The target was a DUF1272 domain-containing protein from Streptomyces, or possibly one domain of it. Its site consisted mostly of loops rich in cysteine and glycine, bordered by charged residues and a helix. The binder was an antibody Fv, numbered here sequentially along each chain.

Target sequence: MPLEMRDRCERCGGPLLIQTSSARICSYECTFCVSCSDAMQDTCPHCGGELVTRPRRAPSATVEPTISHPDR

Starting heavy and light chains: VH: EVKLVESGGGLVQPGGSLRLSCATSGFTFSNYHMAWVRQPPGKALEWLAFIMSKADEETTDYSASVKGRFTISRDNSQSILYLQMNTLRAEDSATYYCARYNSGLFALDYWGQGTLVTVSA VL: QVLMTQTPLSLPVSLGDQASISCRSSQSLKYEYGTLELEWYLQKPGQSPKLLIYKNSNRASGVPDRFSGSGSGTDFTLKISRVEAEDLGVYYCFQTQQSPHTFGGGTKLEIK

Modelled complex:
């Protein structure tokens, strides 16, 4: 299953951009902006687990690259 | 010392435009979310919009009352917050405040003195 | 959008009285993921608003201990144990849990 790309900080409601934001997530995918995560010392308020940087979604995730990777 | 100073208010006709500025000093502006809040004379405070910090990509959100007509923006190099107000109506007449979200508290910890906007035929 | 309803709209008191101001939200502010993002502000006549209470129950720096905030879910209360003249003005609750962030309609604390 693909990662759930929530588009709002779950603490302050601030919009998060799935392609560019450095959003933070816990293992249950609760999602926070950088400012909220820093204020919570990278600790999820729901589960108590760590908050880590969420991977950004590439703009063309459903389109195969037109160039091959050299060392595949 | 944290300071926020609004400017750009004045008298404008319905349908007109104004741009408000909030000059800030005493803190690293780019690290903070910022808001505009207005208050019509003798009435309640109304939150209008915020813009997130540089680290959070300066994304924005608006109250329904101004969405599509007002644009919040920031110049992090000059430490200035802006509000572009288009298609002004009589009900937009108010004192407009800029305010800073505290990064640790997420409350509006510092406010400017406000700038008055009067929309009158 | 979360609507914040304050009661009463006007609260006349004598100096030294206890005052209690209510704020009700249209949706639960019980954060499934942690903190209550509910604040109280005081606006004295002719002044900008000033933060009194953050995270429902914590006093901002320099705020006297006669101010206390409490509540959960949809019902929140600001209490002033002994009203002083400098406490007069309009009190606003404010939620920052969901965008748009929203103020209550205000409660004017005034002398009888």
């Amino acid at each position: 299953m693909p990662l759930e790309m929530r588009d709002r900080c779950e603490r302050c409601g601030g919009p998060l951009l799935i392609q560019t934001s450095s959003a933070r997530i816990c293992s249950y995918e609760c999602t926070f902006c950088v400012s909220c995560s820093d204020a919570m010392q990278d600790t999820c308020p729901h589960c108590g687990g760590e908050l880590v940087t969420r991977p950004r979604r590439a703009p063309s995730a459903t389109v195969e690259p037109t160039i091959s990777h050299p060392d595949r | 010392e944290v300071k926020l100073v609004e400017s750009g208010g004045g008298l404008v006709q319905p349908g007109g435009s104004l741009r408000l500025s909030c000059a800030t000093s005493g803190f690293t502006f780019s690290n903070y979310h910022m808001a505009w809040v207005r208050q019509p004379p003798g009435k309640a405070l109304e939150w209008l919009a915020f813009i997130m910090s540089k680290a959070d990509e300066e994304t924005t959100d608006y109250s329904a009352s101004v969405k599509g007509r007002f644009t919040i923006s920031r110049d992090n190099s000059q430490s200035i917050l802006y509000l572009q107000m288009n298609t002004l109506r009589a009900e937009d007449s108010a004192t407009y405040y800029c305010a800073r979200y505290n990064s640790g508290l997420f409350a509006l910890d510092y406010w400017g003195q406000g700038t008055l906007v009067t929309v009158s035929a | 959008q979360v609507l914040m309803t304050q009661t009463p709209l006007s609260l006349p008191v004598s100096l030294g009285d206890q005052a209690s101001i209510s704020c009700r939200s249209s949706q639960s502010l019980k954060y499934e993921y942690g903190t209550l993002e509910l604040e109280w502000y005081l606006q004295k006549p002719g002044q900008s608003p000033k933060l009194l209470i953050y995270k429902n129950s914590n006093r901002a720096s320099g705020v006297p201990d006669r101010f206390s905030g409490s509540g959960s879910g949809t019902d929140f209360t600001l209490k002033i144990s002994r009203v002083e003249a400098e406490d007069l003005g309009v009190y606003y609750c404010f939620q920052t849990q969901q965008s748009p962030h929203t103020f209550g309609g205000g409660t004017k604390l005034e002398i009888k």

All structures and binding effects below were computed, and only experiments could confirm them.

## Trial 1: Heavy-chain D56S

Heavy-chain D56S was predicted to bind far more weakly than the starting design. In CDR-H2, D56 had rested against target C33 and V34, hydrogen bonding to the backbone of V34 and S35 and to the S35 side chain. The variant had no reliable pose. Serine, shorter and uncharged, probably could not reproduce that network.

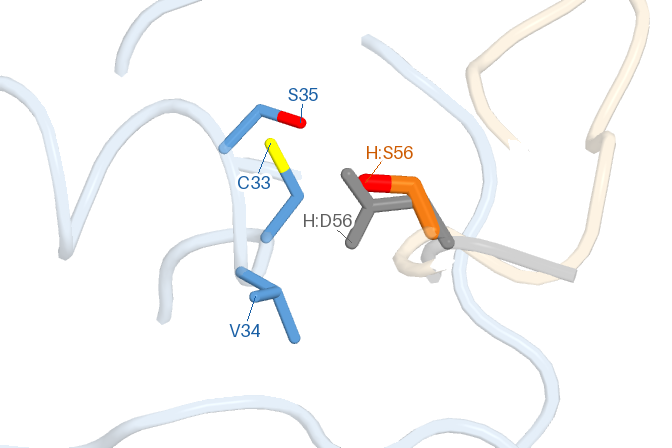
Heavy-chain D56S overlaid on the earlier pose by target C33, V34 and S35, with the old side chain gray, the new one orange and target residues blue. In every panel, a dashed line is a polar contact in that particular model; the discussion ignores those that don't recur across predictions.

## Trial 2: Light-chain Y31H/L38V

Carrying light-chain Y31H/L38V, the binder improved in predicted binding and became the current lead. In CDR-L1, Y31 had hydrogen bonded to the backbone of target E10, whereas histidine only grazed E10 and H46. Position 38 made no consistent target contact as leucine or valine. These contacts did not explain the gain, and neither swap could be credited alone.

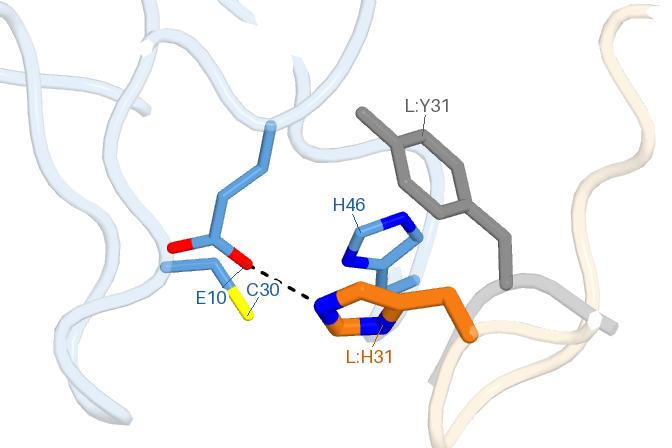
Light-chain Y31H near target E10, C30 and H46, with the old binder overlaid on the new pose.

## Trial 3: Heavy-chain D56M, light-chain T35F

Heavy-chain D56M with light-chain T35F left the modelled hold far looser than the current lead's, with no dependable pose. Methionine lacked the carboxylate that had bonded to target V34 and S35. Light-chain T35 had only brushed target P45. Losing the aspartate was the likelier cause, though the bulky phenylalanine may have contributed.

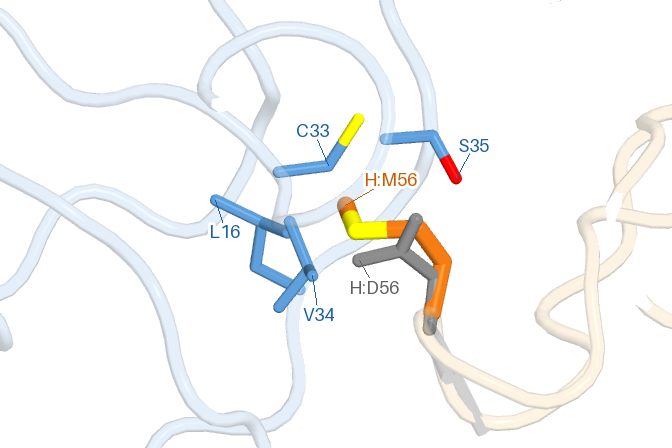
Heavy-chain D56M overlaid on the earlier pose by target L16, C33, V34 and S35.

## Trial 4: Heavy-chain T59Y

With heavy-chain T59Y, the binder was expected to bind far less tightly than the current lead. This CDR-H2 threonine had hydrogen bonded to the backbone of target P15 while lying against P15 and L17. Tyrosine yielded no trustworthy pose. It also has a hydroxyl, but at the end of a large ring, probably too far out to make the same bond.

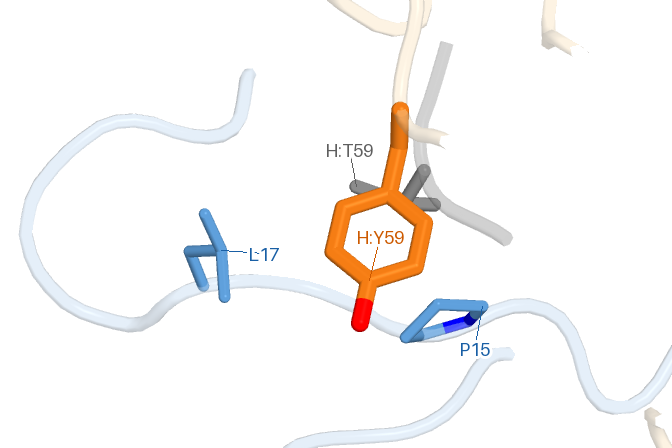
Heavy-chain T59Y beside target P15 and L17.

## Trial 5: Heavy-chain H33S, light-chain S99R

The prediction for heavy-chain H33S with light-chain S99R fell far below the current lead. Heavy-chain H33, in CDR-H1, had lightly touched target C12, C33 and S35, while light-chain S99, in CDR-L3, sat against G13. The variant could not be placed with confidence. Arginine may have crowded the target loop, or the histidine may have mattered more than its light contacts suggested.

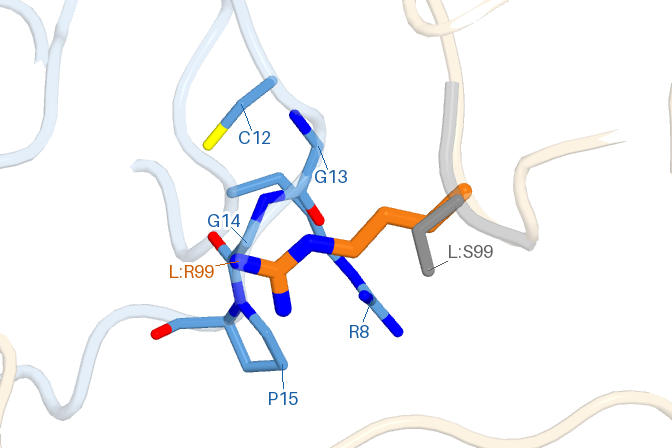
Light-chain S99R overlaid on the earlier pose by target R8, C12, G13, G14 and P15.

## Trial 6: Heavy-chain D56E

Carrying heavy-chain D56E, the binder was severely impaired in predicted binding relative to the current lead, and its pose was uncertain. Glutamate kept the charge and added just one methylene. The hydrogen bonds to target V34 and S35 therefore seemed to depend on aspartate's exact reach, with charge alone insufficient.

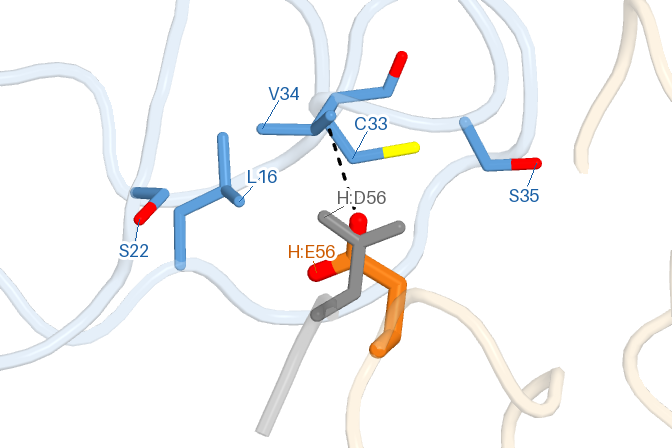
Heavy-chain D56E with target L16, S22, C33, V34 and S35.

## Trial 7: Heavy-chain D56E, light-chain S99G

Heavy-chain D56E with light-chain S99G left the computed grip much weaker than the current lead's, again without a reliable pose. Glycine removed the small side chain that had rested on target G13. Since D56E alone had caused a comparable drop, this showed only that glycine could not make up for it.

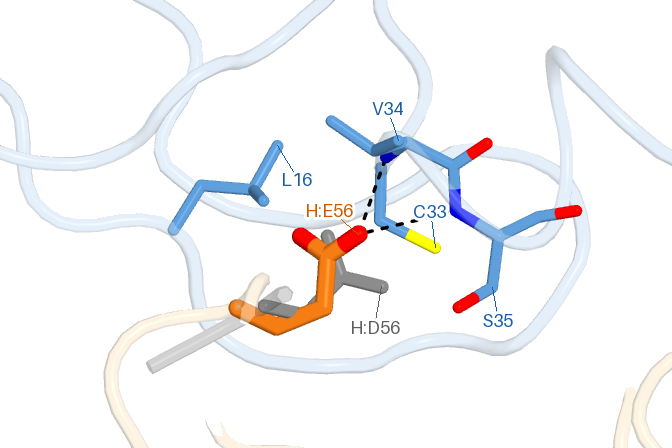
Heavy-chain D56E near target L16, C33, V34 and S35.

## Trial 8: Heavy-chain D56L/F106R

With heavy-chain D56L/F106R, the binder was predicted to hold far less firmly than the current lead, and no convincing pose emerged. Leucine resembles aspartate in shape, but its side chain cannot hydrogen bond to target V34 or S35. In CDR-H3, F106 had lain against target R11 and C36, so arginine there risked repelling R11. Either swap could have hurt.

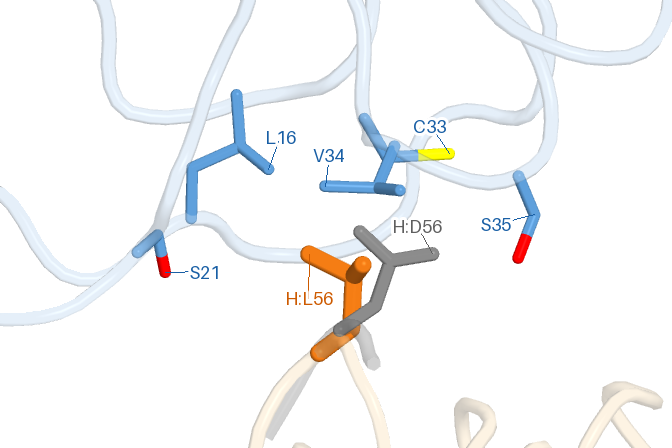
Heavy-chain D56L overlaid on the earlier pose by target L16, S21, C33, V34 and S35.

## Trial 9: Heavy-chain S53V

Heavy-chain S53V ranked below the current lead in predicted binding. The CDR-H2 serine had hydrogen bonded to target S35, which valine merely skimmed. The missing hydroxyl was the likely cause, and the milder penalty suggested that S53 played a supporting role beside D56.

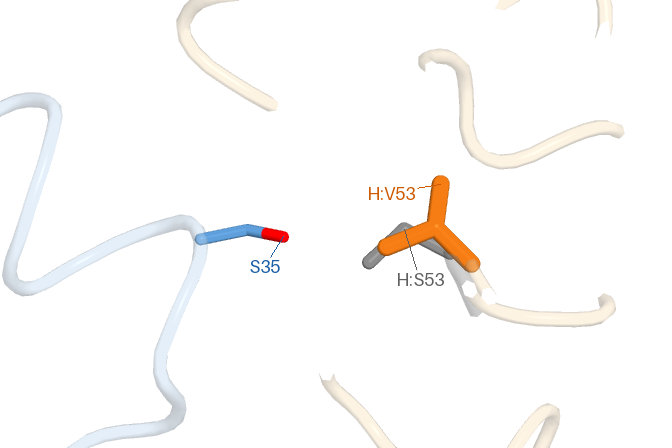
Heavy-chain S53V next to target S35.

## Trial 10: Heavy-chain E57Q

Carrying heavy-chain E57Q, the binder was about unchanged in predicted binding, so the current lead stayed. The CDR-H2 glutamate had leaned on target T20, and glutamine touched both T20 and S21. These neutral, polar neighbours apparently had little need for a negative charge.

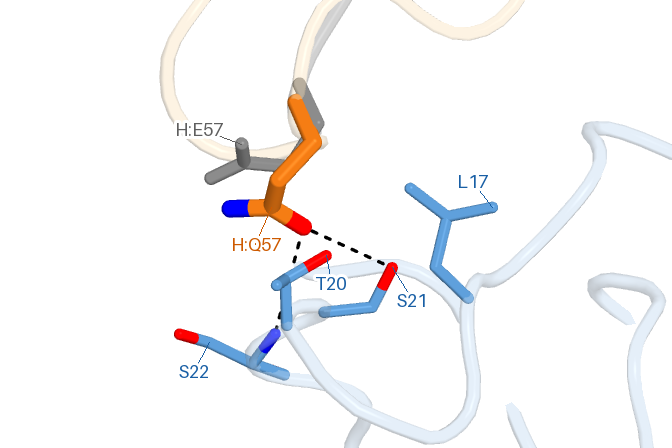
Heavy-chain E57Q with target L17, T20, S21 and S22.

## Trial 11: Heavy-chain F106M

Heavy-chain F106M made the modelled hold far tighter, and this variant became the current lead. Phenylalanine had pressed against target R11 and C36, whereas methionine settled on C12. Elsewhere, heavy-chain S103 gained a backbone hydrogen bond to target R11, and heavy-chain E57 bonded to T20 and the backbone of S21. A flexible, nonpolar chain may have let the surrounding loops seat better than a rigid ring did.

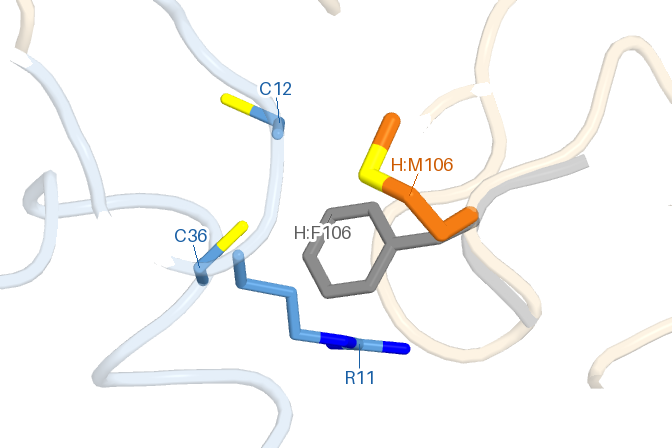
Heavy-chain F106M among target R11, C12 and C36.

## Trial 12: Heavy-chain G104E, light-chain H31Y/S99G

With heavy-chain G104E and light-chain H31Y/S99G, the binder was expected to bind more tightly, and it took over as the current lead. In CDR-H3, E104 kept glycine's backbone hydrogen bond to target R11 and added contact with A39. Light-chain H31, by now touching and hydrogen bonding to target H46, gave way to the original tyrosine, which lay against R6 and E10. Light-chain G99 only grazed target R8 and G13, where serine had rested on G13.

Heavy-chain H33 and F50 gained contact with target C12, and heavy-chain D61 with P15. Meanwhile, heavy-chain F50 lost target P15, S103 lost S35 and M106 lost C12. The gain could not be assigned to any one swap.

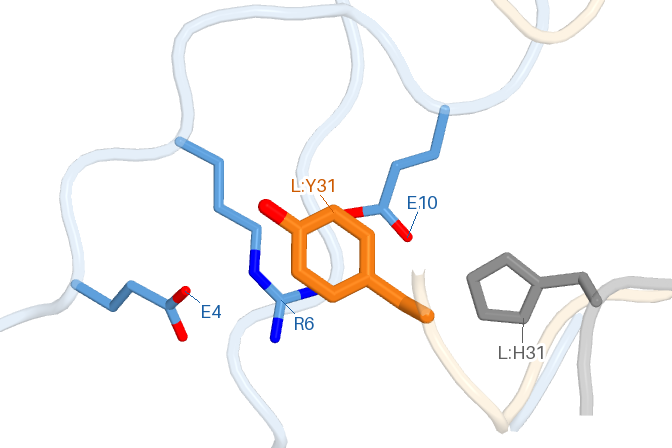
Light-chain H31Y near target E4, R6 and E10, with the old binder overlaid on the new pose.

## Trial 13: Heavy-chain E57Q

In this new background, heavy-chain E57Q was computed to be about level with the current lead and was not kept. Glutamine sat more closely against target T20 and S21 than glutamate had, and hydrogen bonded to the backbone of S22. Light-chain Y33, however, lost contact with target Y28. Extra contacts at this edge brought no clear benefit.

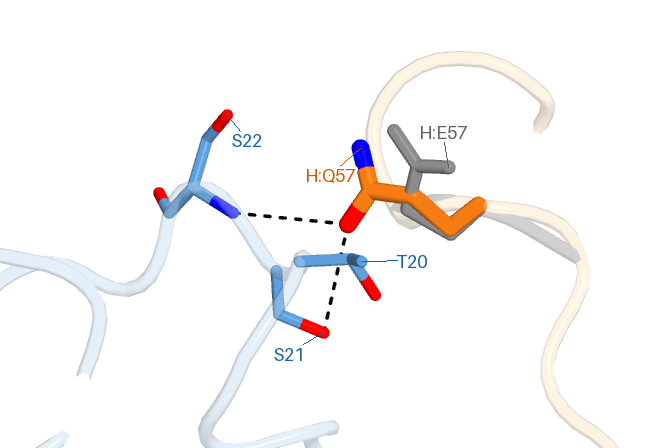
Heavy-chain E57Q beside target T20, S21 and S22.

## Trial 14: Heavy-chain T59F/Y101R, light-chain Q98S

Carrying heavy-chain T59F/Y101R and light-chain Q98S, the binder had weaker predicted binding than the current lead. Heavy-chain F59 touched target L17 and S21 but gave up threonine's contact and hydrogen bond with P15. In CDR-H3, R101 kept tyrosine's contact with target C12 and added a bond to the R11 backbone. Light-chain position 98 brushed target G13 either way.

Light-chain Q97 gained contact with target R11, while heavy-chain M52 lost C12. Given T59Y, the ring at position 59 was a plausible culprit, though this trial did not isolate it.

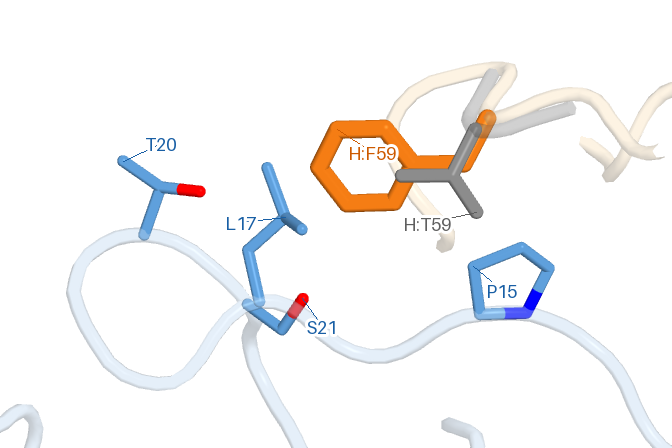
Heavy-chain T59F with target P15, L17, T20 and S21.

## Trial 15: Light-chain T96M/G99S

Light-chain T96M/G99S left the predicted hold much as it was, and the current lead stayed. In CDR-L3, T96 had shared a backbone-to-backbone hydrogen bond with target G13, whereas methionine only skimmed R11, C12 and G13. Position 99 grazed target R8 and G13 as either residue. Heavy-chain M52 picked up target P15, and light-chain Y33 lost Y28. The T96 bond was apparently dispensable, or its loss was offset.

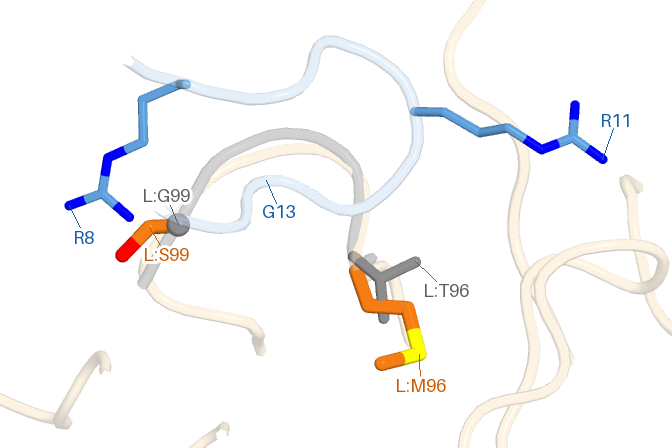
Light-chain T96M/G99S near target R8, R11 and G13.

## Trial 16: Heavy-chain H33W/F50M

With heavy-chain H33W/F50M, the binder was predicted to bind far more weakly than the current lead. Tryptophan kept histidine's contact with target C12, reached C33 and S35, and hydrogen bonded to S35. But F50, in CDR-H2, had covered target C12 and G14, and methionine made no lasting contact.

Heavy-chain M52 also lost target C12 and G14, and D56 lost C33. Heavy-chain E57 gained hydrogen bonds to target S22 and a salt bridge to R56, but these apparently could not replace the central packing. Either swap might have disturbed it.

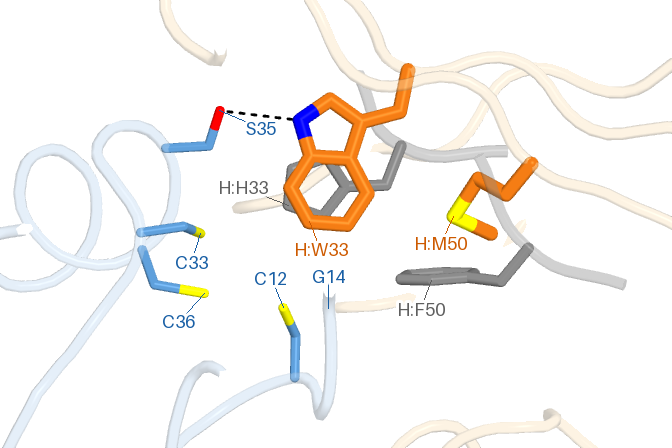
Heavy-chain H33W/F50M with target C12, G14, C33, S35 and C36.

## Trial 17: Heavy-chain S103E/M106K

The prediction for heavy-chain S103E/M106K placed it far below the current lead. E103 kept serine's backbone bond to target R11 and its contact with C36, and added S35. K106 lay against target R11 as methionine had, but brought like charges together. Heavy-chain F50 and M52 lost target C12, and T59 lost its packing against P15. Repulsion was a plausible cause, consistent with the variant carrying F106R, although neither positive residue was tested alone.

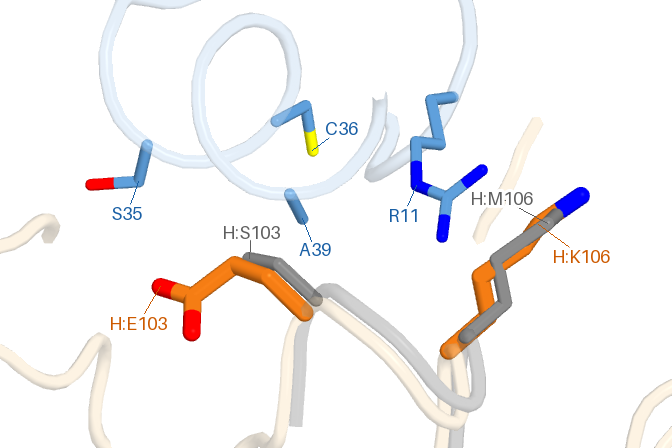
Heavy-chain S103E/M106K near target R11, S35, C36 and A39.

## What this target wants

The best design came from trial 12, with a confidently modelled interface and far stronger predicted binding than the start. It carried heavy-chain G104E/F106M and light-chain L38V/S99G, with light-chain Y31 restored.

Final heavy and light chains: VH: EVKLVESGGGLVQPGGSLRLSCATSGFTFSNYHMAWVRQPPGKALEWLAFIMSKADEETTDYSASVKGRFTISRDNSQSILYLQMNTLRAEDSATYYCARYNSELMALDYWGQGTLVTVSA VL: QVLMTQTPLSLPVSLGDQASISCRSSQSLKYEYGTLEVEWYLQKPGQSPKLLIYKNSNRASGVPDRFSGSGSGTDFTLKISRVEAEDLGVYYCFQTQQGPHTFGGGTKLEIK

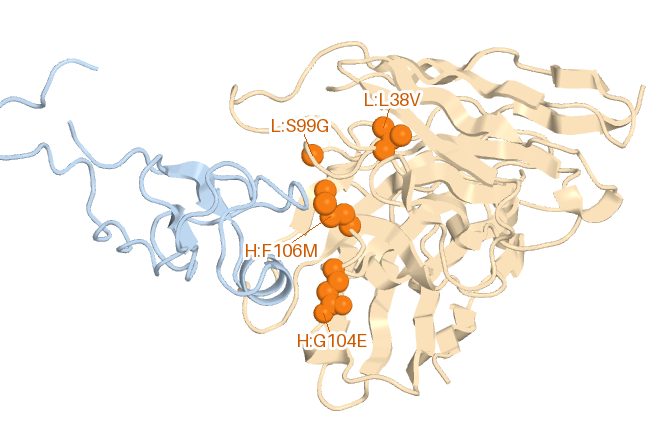
The final complex, with the target pale blue, the binder pale orange and side chains that differ from the start as orange spheres.

The predictions favored precise polar contacts from the heavy chain: aspartate at 56 against target V34 and S35, serine at 53 beside S35, and threonine at 59 on the P15 backbone. Every variant that replaced one of these lost ground.

They also favored keeping heavy-chain H33, F50 and M52 packed around target C12, with the CDR-H3 backbone bonded to R11. At heavy-chain 106, flexible, nonpolar methionine gave the clearest single gain. Heavy-chain 57 accepted glutamate or glutamine, and light-chain 99 appeared comfortable with glycine or serine.

The predictions argued against replacing heavy-chain D56 even conservatively and against aromatic rings at heavy-chain 59. More tentatively, they disfavored a positive charge at heavy-chain 106 beside target R11, and trading central packing for extra bonds at the edge.